The target is an SH3 domain-containing protein from Ideonella sp.

Target sequence: MRKPLTASVLFWVIATLQPAHAAEPDTLTAYEAQLRAGPSADYPAVSLVPAGAKIAVQGCLGDFTWCDIVAEAGRGWLEADNITRSRDGAVVTVRRFGASMGIGTVEFDLLSYWEQHYSDQPWYEERARWARLPWVNRQHWPQFPGQPPIHPQPPPPPPPPKQPAQPLMPKPPRP

Starting nanobody, numbered sequentially along the chain: QVQLQESGGGLVQAGGSLRLSCAASGNTSRILRMGWYRQAPGKEREFVAAITSSGRTNYADSVKGRFTISRDNAKNTVYLQMNSLKPEDTAVYYCASNFKEYWGQGTQVTVSS

Structure prediction before any mutation:
Amino acid sequence: MRKPLTASVLFWVIATLQPAHAAEPDTLTAYEAQLRAGPSADYPAVSLVPAGAKIAVQGCLGDFTWCDIVAEAGRGWLEADNITRSRDGAVVTVRRFGASMGIGTVEFDLLSYWEQHYSDQPWYEERARWARLPWVNRQHWPQFPGQPPIHPQPPPPPPPPKQPAQPLMPKPPRP
Amino acid sequence: QVQLQESGGGLVQAGGSLRLSCAASGNTSRILRMGWYRQAPGKEREFVAAITSSGRTNYADSVKGRFTISRDNAKNTVYLQMNSLKPEDTAVYYCASNFKEYWGQGTQVTVSS
Repeated sequence: MRKPLTASVLFWVIATLQPAHAAEPDTLTAYEAQLRAGPSADYPAVSLVPAGAKIAVQGCLGDFTWCDIVAEAGRGWLEADNITRSRDGAVVTVRRFGASMGIGTVEFDLLSYWEQHYSDQPWYEERARWARLPWVNRQHWPQFPGQPPIHPQPPPPPPPPKQPAQPLMPKPPRP
Repeated sequence: QVQLQESGGGLVQAGGSLRLSCAASGNTSRILRMGWYRQAPGKEREFVAAITSSGRTNYADSVKGRFTISRDNAKNTVYLQMNSLKPEDTAVYYCASNFKEYWGQGTQVTVSS
């Protein structure tokens, strides 16, 4: 037996390695909006975020109405309708598809959130008054069974009183 | 999760230069801003410099014109070039991401007179 078998290799099988890169699609704002110091337009404005800005979502309320985000201009809350990703050539919102995107839920506790992110803001000294407002720290529980929170939940806040209209003190007004 | 690793600290004479590095690893697509903070003994931690993913820079007044922050997006690394160092610049320098969401362990910078 003097014939080595040459493997007829199908080199046309060109080893197309395709590493599944873990890079997620960019998360972008759909329109220009004020970043809020909590999950409502009634909280102080923090920074103006332009349309099409890249952001990172930290988590959303259980009803996916508002999300905690990082933008280049600051940390704060945006409406989930303003938060978009590209999927299969279509633009989808976190408001409608956030749970299917794997975005976790969080609760908002004003005192801990403002201490972490806003201790240098002029309205920070009013944090105890804000925390007593009837609409602050409301629970936003989804009707989805078995979904755990991403972050440790604070104890439920007491019912706060209604607040008068908030002064306009955006962090950086206009350049 | 994001991990930050500082390097480049050390001892230098006044008027000298140092370059600090901060390498980010993990889910770095979530990083939109990286910055440097410093803490001298007996003082509160203070902001030094920051750079956004779009390349905008901010500096504390005490370091403007002497320090330069830059970013290598391909390496997920941020640099702090520190020139004309003064004894007042002596501190532990901390790298932070996304407005203090993640922190490195710090690197000591000591400027001798």

Nothing here was measured at the bench: all structures and outcomes are computed predictions.

The first mutant, Thr52Lys in the nanobody's CDR2, ranked lower than the starting design. Thr52 had rested against Glu72, in a loop of the target, and with lysine the complex could not be placed reliably. A positive charge beside a glutamate looks attractive on paper, but the long side chain may have been a poor fit where a compact one had sat. The starting design remained the current lead.

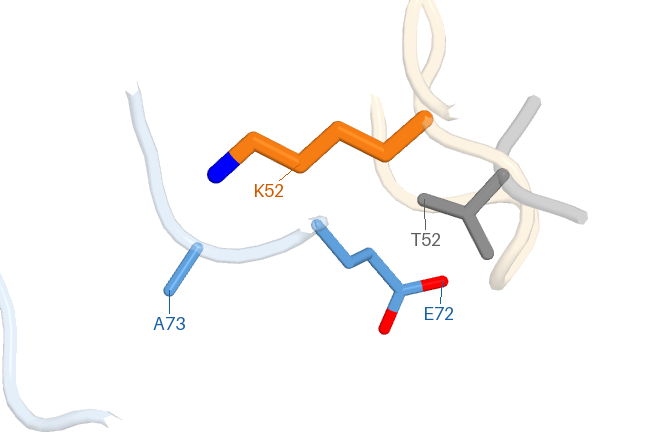
Thr52Lys near target Glu72 and Ala73, with the old side chain in gray, the new one in orange and target residues in blue. In every panel, a dashed line is a polar contact in that particular model; the text follows the consensus of the predictions, so the two can differ.

Arg30Leu, in CDR1, underperformed in silico and was dropped. The arginine had hydrogen-bonded to Gln58 and the backbone of Val57, both on a target strand. Leucine's side chain cannot make such bonds, which may be why no dependable binding mode emerged.

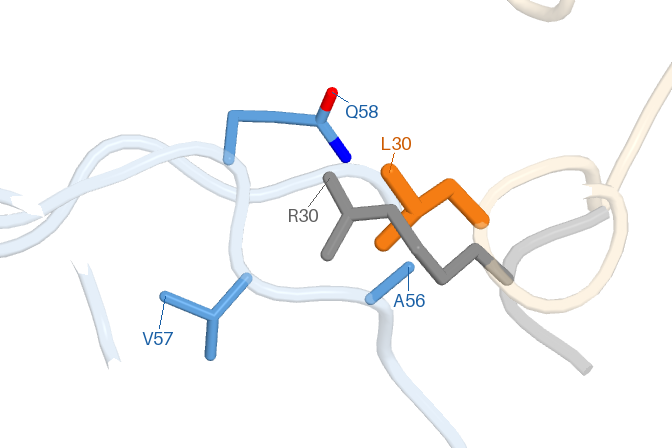
Arg30Leu alongside target Ala56, Val57 and Gln58.

With Leu32Tyr, also in CDR1, computed binding went down. Leu32 had lain against the target's Lys54, Ile55, Val70 and Ala71, a largely nonpolar patch if the hydrocarbon part of the lysine is included. The mutant's placement was too uncertain to read contacts from, though a polar hydroxyl may have been unwelcome on such a surface. Leucine stayed.

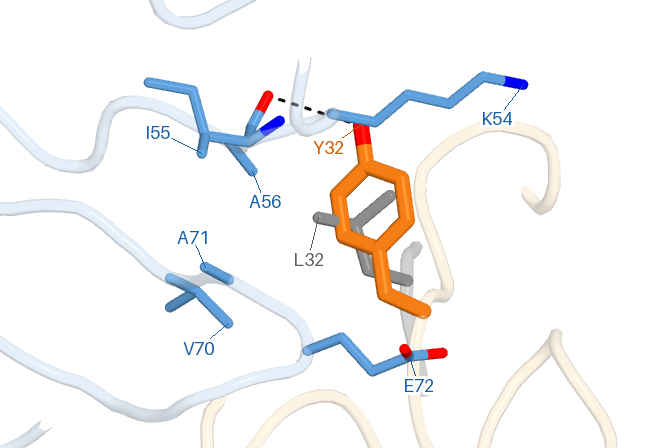
Leu32Tyr with target Lys54, Ile55, Ala56, Val70, Ala71 and Glu72.

Phe99Trp, in CDR3, outperformed the starting design in silico and became the current lead. Phenylalanine had touched the target's Val70 and Gly74. Tryptophan instead spread over Ala73, Gly74, Arg75 and Leu168 and hydrogen-bonded to the backbone of Ala71, while its own backbone bonded to target His117. The nanobody's Thr52 also gained a hydrogen bond to Glu72. An indole offers a broader face than a phenyl ring, plus an NH donor, and both probably suited this stretch, where small residues leave the target's main chain accessible.

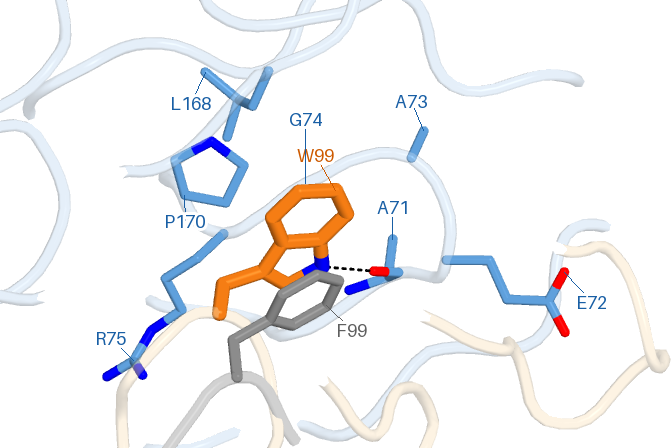
Phe99Trp next to target Ala71, Ala73, Gly74, Arg75 and Leu168.

Computed binding went up with Glu101Asp, further along CDR3. The glutamate had only grazed the target's Gln58, Val70, Arg75, Gln116 and His117. Aspartate formed a salt bridge with Arg75 and a backbone hydrogen bond to Gln116, which lies in a helix. Since the charge was unchanged, the likely explanation was geometry, with the shorter side chain putting its carboxylate where the arginine could use it. The nanobody's Arg30 came close to the similarly charged target Arg85, but the net result was favorable, and Asp101 joined Trp99 in the current lead.

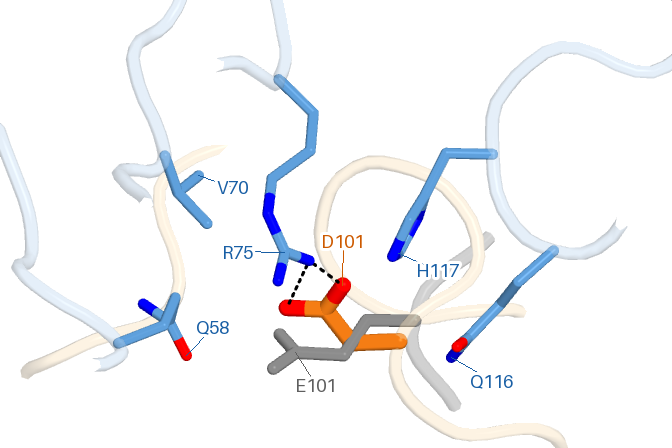
Glu101Asp among target Gln58, Val70, Arg75, Gln116 and His117.

Ser54Gly, in CDR2, ranked below the current lead. The serine had hydrogen-bonded to target Glu72 through both its backbone and its hydroxyl. Glycine kept only the backbone bond, and the nanobody shifted on the target. The hydroxyl therefore seemed to help hold the loop in position, although glycine's extra flexibility could also have contributed.

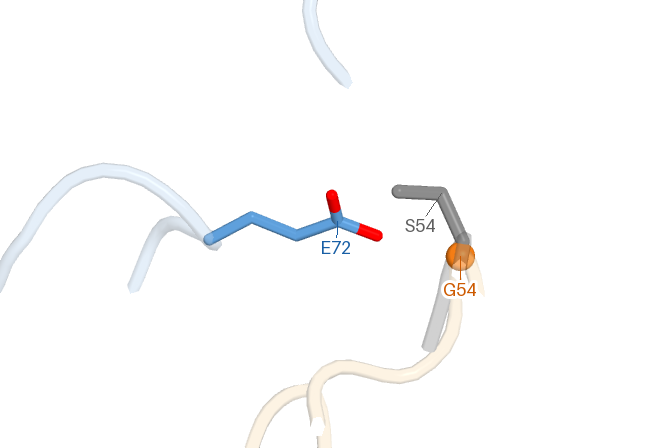
Ser54Gly beside target Glu72.

Putting an acid at the same position, Ser54Glu, sent computed binding sharply down. The backbone bond to Glu72 survived, but the hydroxyl's bond gave way to a carboxylate pressed against the target's own. Repulsion between these negative charges was the probable cause, and a new salt bridge from the nanobody's Arg56 to Glu72 was not enough to compensate.

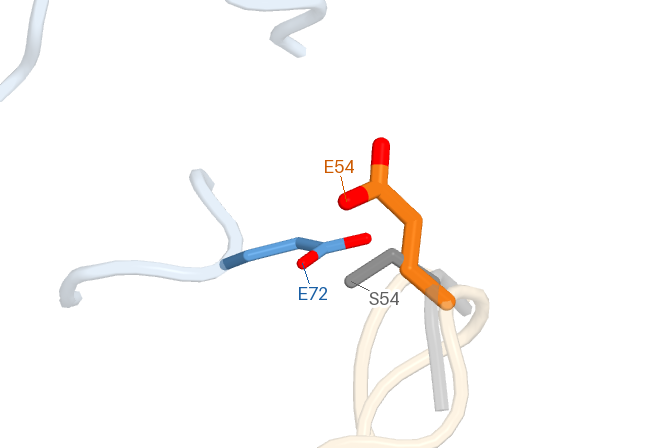
Ser54Glu and the neighboring target residue Glu72.

Asp101Gln underperformed the current lead in silico. The salt bridge to target Arg75 and the backbone bond to Gln116 were replaced by a hydrogen bond to Gln58. The binding mode moved as well, and the nanobody's Thr52 lost its bond to Glu72. A longer, neutral side chain could find another partner, but apparently could not anchor CDR3 as aspartate had.

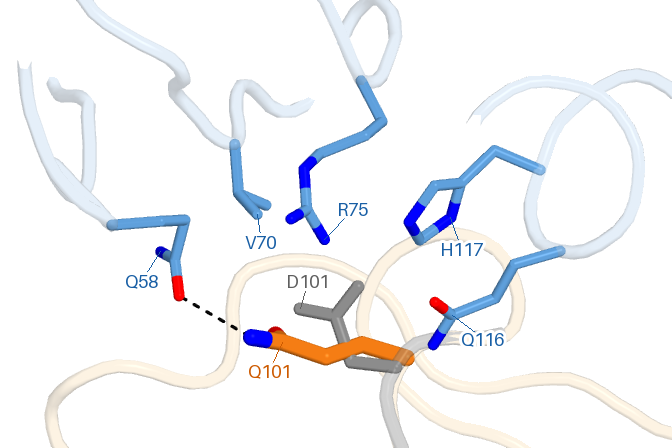
Asp101Gln with target Gln58, Val70, Arg75, Gln116 and His117.

The Ser54Asp mutant ranked far lower than the current lead. Serine's hydrogen bonds to target Glu72 could not be compared with new contacts, because the predicted complex was unreliable. Still, the result matched that for glutamate and suggested that a negative charge was the problem, whatever the length of the side chain carrying it.

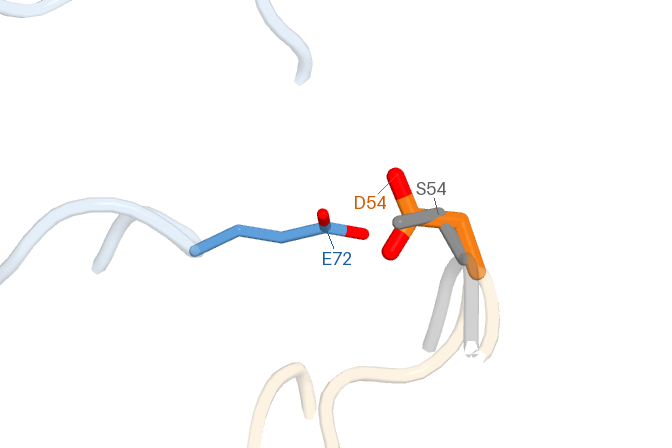
Ser54Asp laid onto the earlier design's pose, near target Glu72.

The opposite charge, Ser54Arg, also lowered computed binding, though less severely than the acids. Arginine leaned against target Glu72 without forming a salt bridge, serine's backbone and side-chain hydrogen bonds both disappeared, and the nanobody changed position. Complementary charge evidently could not stand in for a small donor at the proper distance. Ser54 was kept.

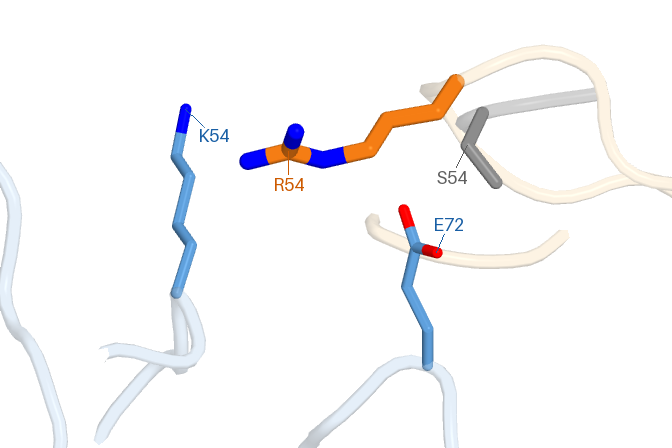
Ser54Arg near target Lys54 and Glu72.

Asp101Val underperformed by a wide margin in silico and yielded no trustworthy arrangement of the two proteins. Valine is compact, but it is nonpolar and has nothing to offer the charged end of target Arg75. Removing that salt bridge plausibly accounted for much of the decline.

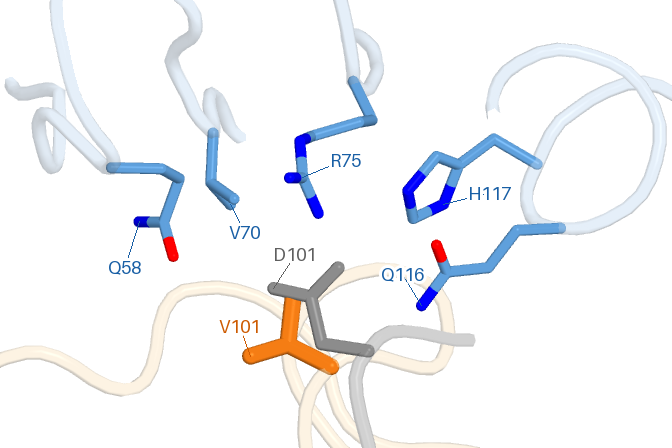
Asp101Val amid target Gln58, Val70, Arg75, Gln116 and His117.

Back in CDR1, Leu32Trp left computed binding essentially unchanged. Tryptophan covered the same target residues as leucine, Lys54, Ile55, Val70 and Ala71, and extended to Ala56 and Glu72. However, the nanobody's Arg30 lost its hydrogen bond to the Val57 backbone, along with its unfavorable approach to Arg85, and its Ser53 lost a hydrogen bond to Glu72. The wider coverage may have been offset by the disturbance to neighboring contacts. The current lead kept its leucine.

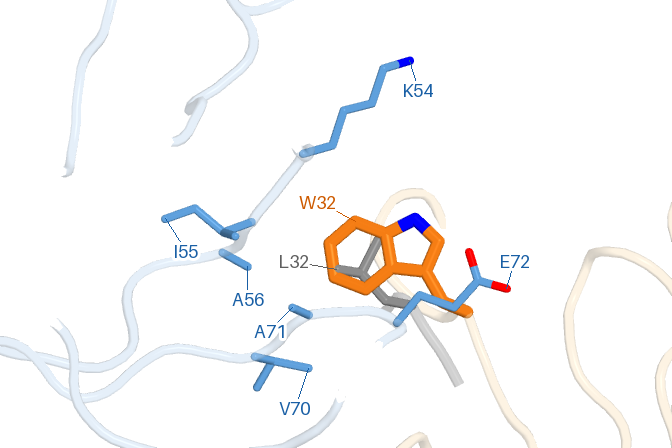
Leu32Trp against target Lys54, Ile55, Ala56, Val70, Ala71 and Glu72.

Ser54Thr ranked lower and was not adopted. Threonine still hydrogen-bonded to target Glu72 through its side chain and made close contact with it, but the backbone bond was gone, as was the bond from the nanobody's Thr52 to the same glutamate. The added methyl group probably disturbed the way CDR2 fitted around Glu72, so a hydroxyl alone was not sufficient.

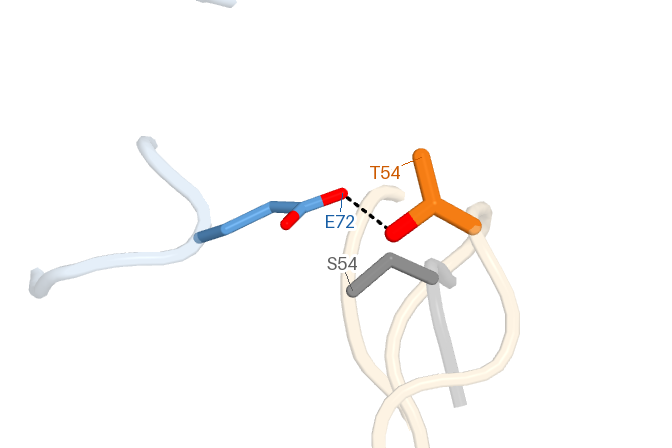
Ser54Thr next to target Glu72.

Leu32Phe outperformed the current lead in silico. Like tryptophan, phenylalanine added the target's Ala56 and Glu72 to the surface leucine had covered. The nanobody's Ser53 again lost its bond to Glu72, and its Arg30 again moved clear of Arg85, but this time Arg30 held on to the Val57 backbone. A plain phenyl ring seemed large enough to fill the patch without dislodging that bond. The current lead now carried Phe32, Trp99 and Asp101.

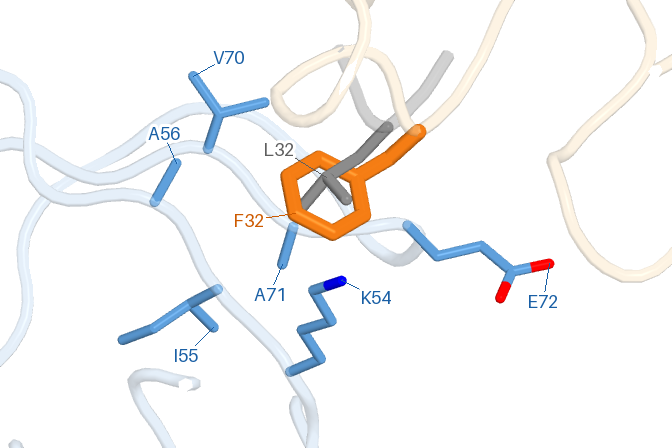
Leu32Phe with target Lys54, Ile55, Ala56, Val70, Ala71 and Glu72.

With Asp101Asn, computed binding fell steeply. Asparagine is nearly the same shape as aspartate and still reached target Arg75, but through a neutral hydrogen bond instead of a salt bridge. Its backbone bond to Gln116 was lost, and so were the bonds from the backbone of nanobody Lys100 to Gln116 and from nanobody Arg30 to the Val57 backbone. Taken with the glutamate, glutamine and valine results, this implied that position 101 needed both a negative charge and a short reach.

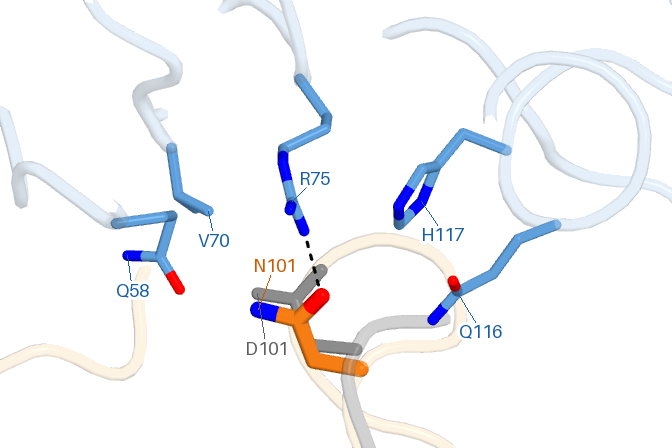
Asp101Asn among target Gln58, Val70, Arg75, Gln116 and His117.

The Phe32Tyr mutant ranked below the current lead, so phenylalanine stayed. Tyrosine touched the same target residues, Lys54, Ile55, Ala56, Val70, Ala71 and Glu72, although the nanobody sat differently. The contacts alone did not explain the drop. One possibility, consistent with the earlier tyrosine mutant, was that the hydroxyl had to shed water without gaining a hydrogen bond in return.

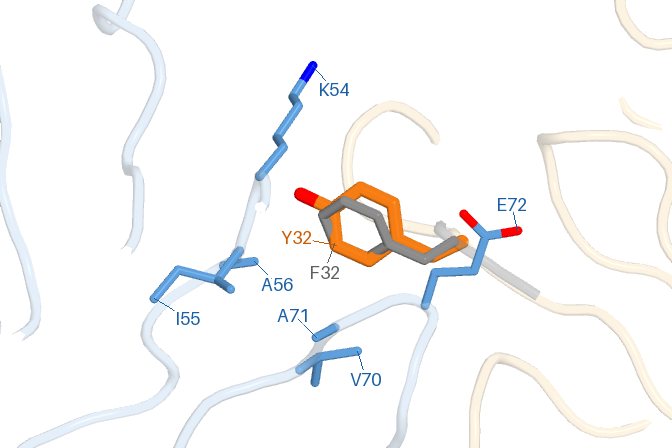
Phe32Tyr beside target Lys54, Ile55, Ala56, Val70, Ala71 and Glu72.

Asn98Ile, in CDR3, greatly underperformed in silico. Asn98 had been in contact with target Val70, so a hydrophobic replacement might have seemed a natural match, yet the mutant could not be positioned with any confidence. That contact offered no explanation. Asparagine may have supported a loop shape that the branched isoleucine could not adopt.

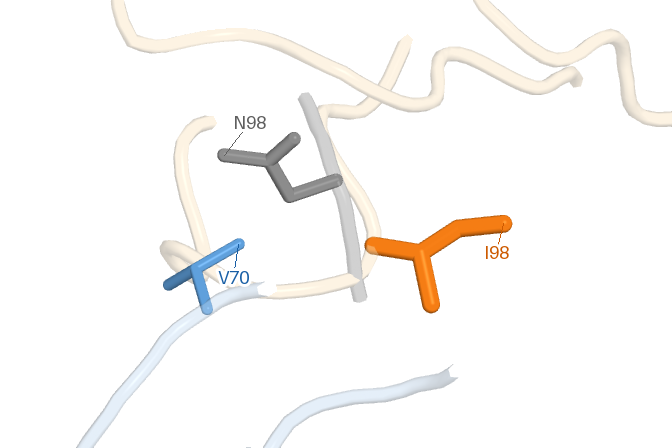
Asn98Ile laid onto the earlier design's pose, near target Val70.

Arg30His ranked about level with the current lead and was not carried forward. By this stage the arginine formed a salt bridge with target Glu24, touched Ala56 and hydrogen-bonded to the Val57 backbone. Histidine retained only the Ala56 contact, and the nanobody's Lys100 lost its salt bridge with target Asp120. Why these losses cost so little was unclear from the contacts, but Arg30's polar interactions appeared less essential in this background than the earlier leucine mutant had suggested.

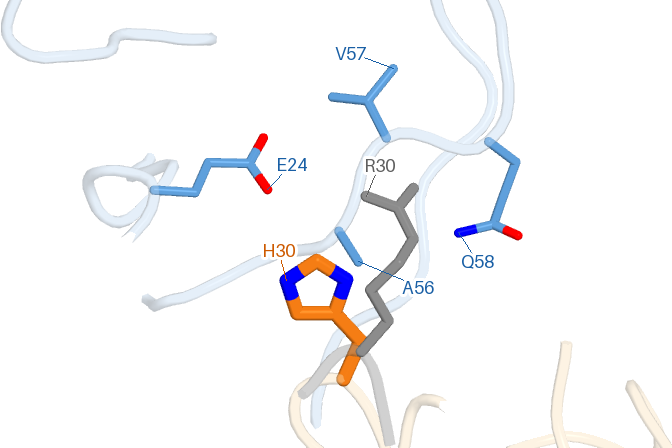
Arg30His with target Glu24, Ala56, Val57 and Gln58.

The best design overall combined Leu32Phe, Phe99Trp and Glu101Asp. It ranked far higher than the starting nanobody, and its interface was predicted with confidence.

Final sequence: QVQLQESGGGLVQAGGSLRLSCAASGNTSRIFRMGWYRQAPGKEREFVAAITSSGRTNYADSVKGRFTISRDNAKNTVYLQMNSLKPEDTAVYYCASNWKDYWGQGTQVTVSS

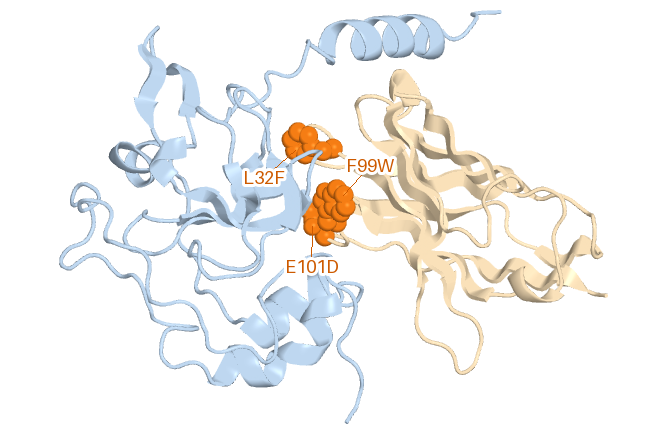
The whole final complex, with the target in pale blue, the nanobody in pale orange and the side chains that differ from the start as orange spheres.

For this target, the predictions favored aromatic side chains at two nanobody positions, supported by well-placed polar contacts. At 32, phenylalanine best suited the patch formed by the target's Lys54, Ile55, Ala56, Val70, Ala71 and Glu72. Tryptophan brought no gain over leucine, and tyrosine was disfavored both times. At 99, tryptophan was preferred to phenylalanine, covering target Ala73, Gly74 and Arg75 and bonding to the Ala71 backbone.

Opposite target Arg75, the predictions favored a short acid, Asp101, over a longer acid or any neutral replacement tried. Around target Glu72, they favored the small hydroxyl side chains of nanobody Thr52 and Ser54, while the bond from Ser53 was dispensable. Nanobody Lys100 engaged the target's Gln116, His117, Ser119 and Asp120 in the final model, but was never mutated, so its importance was untested. Position 30 accepted arginine or histidine, whereas leucine did worse in the starting background, and Asn98 was best left in place.

The choices most strongly disfavored by the predictions were an acid at 54, asparagine or valine at 101, and isoleucine at 98. Long basic side chains at 52 or 54 also lowered computed binding, even with a target glutamate next door.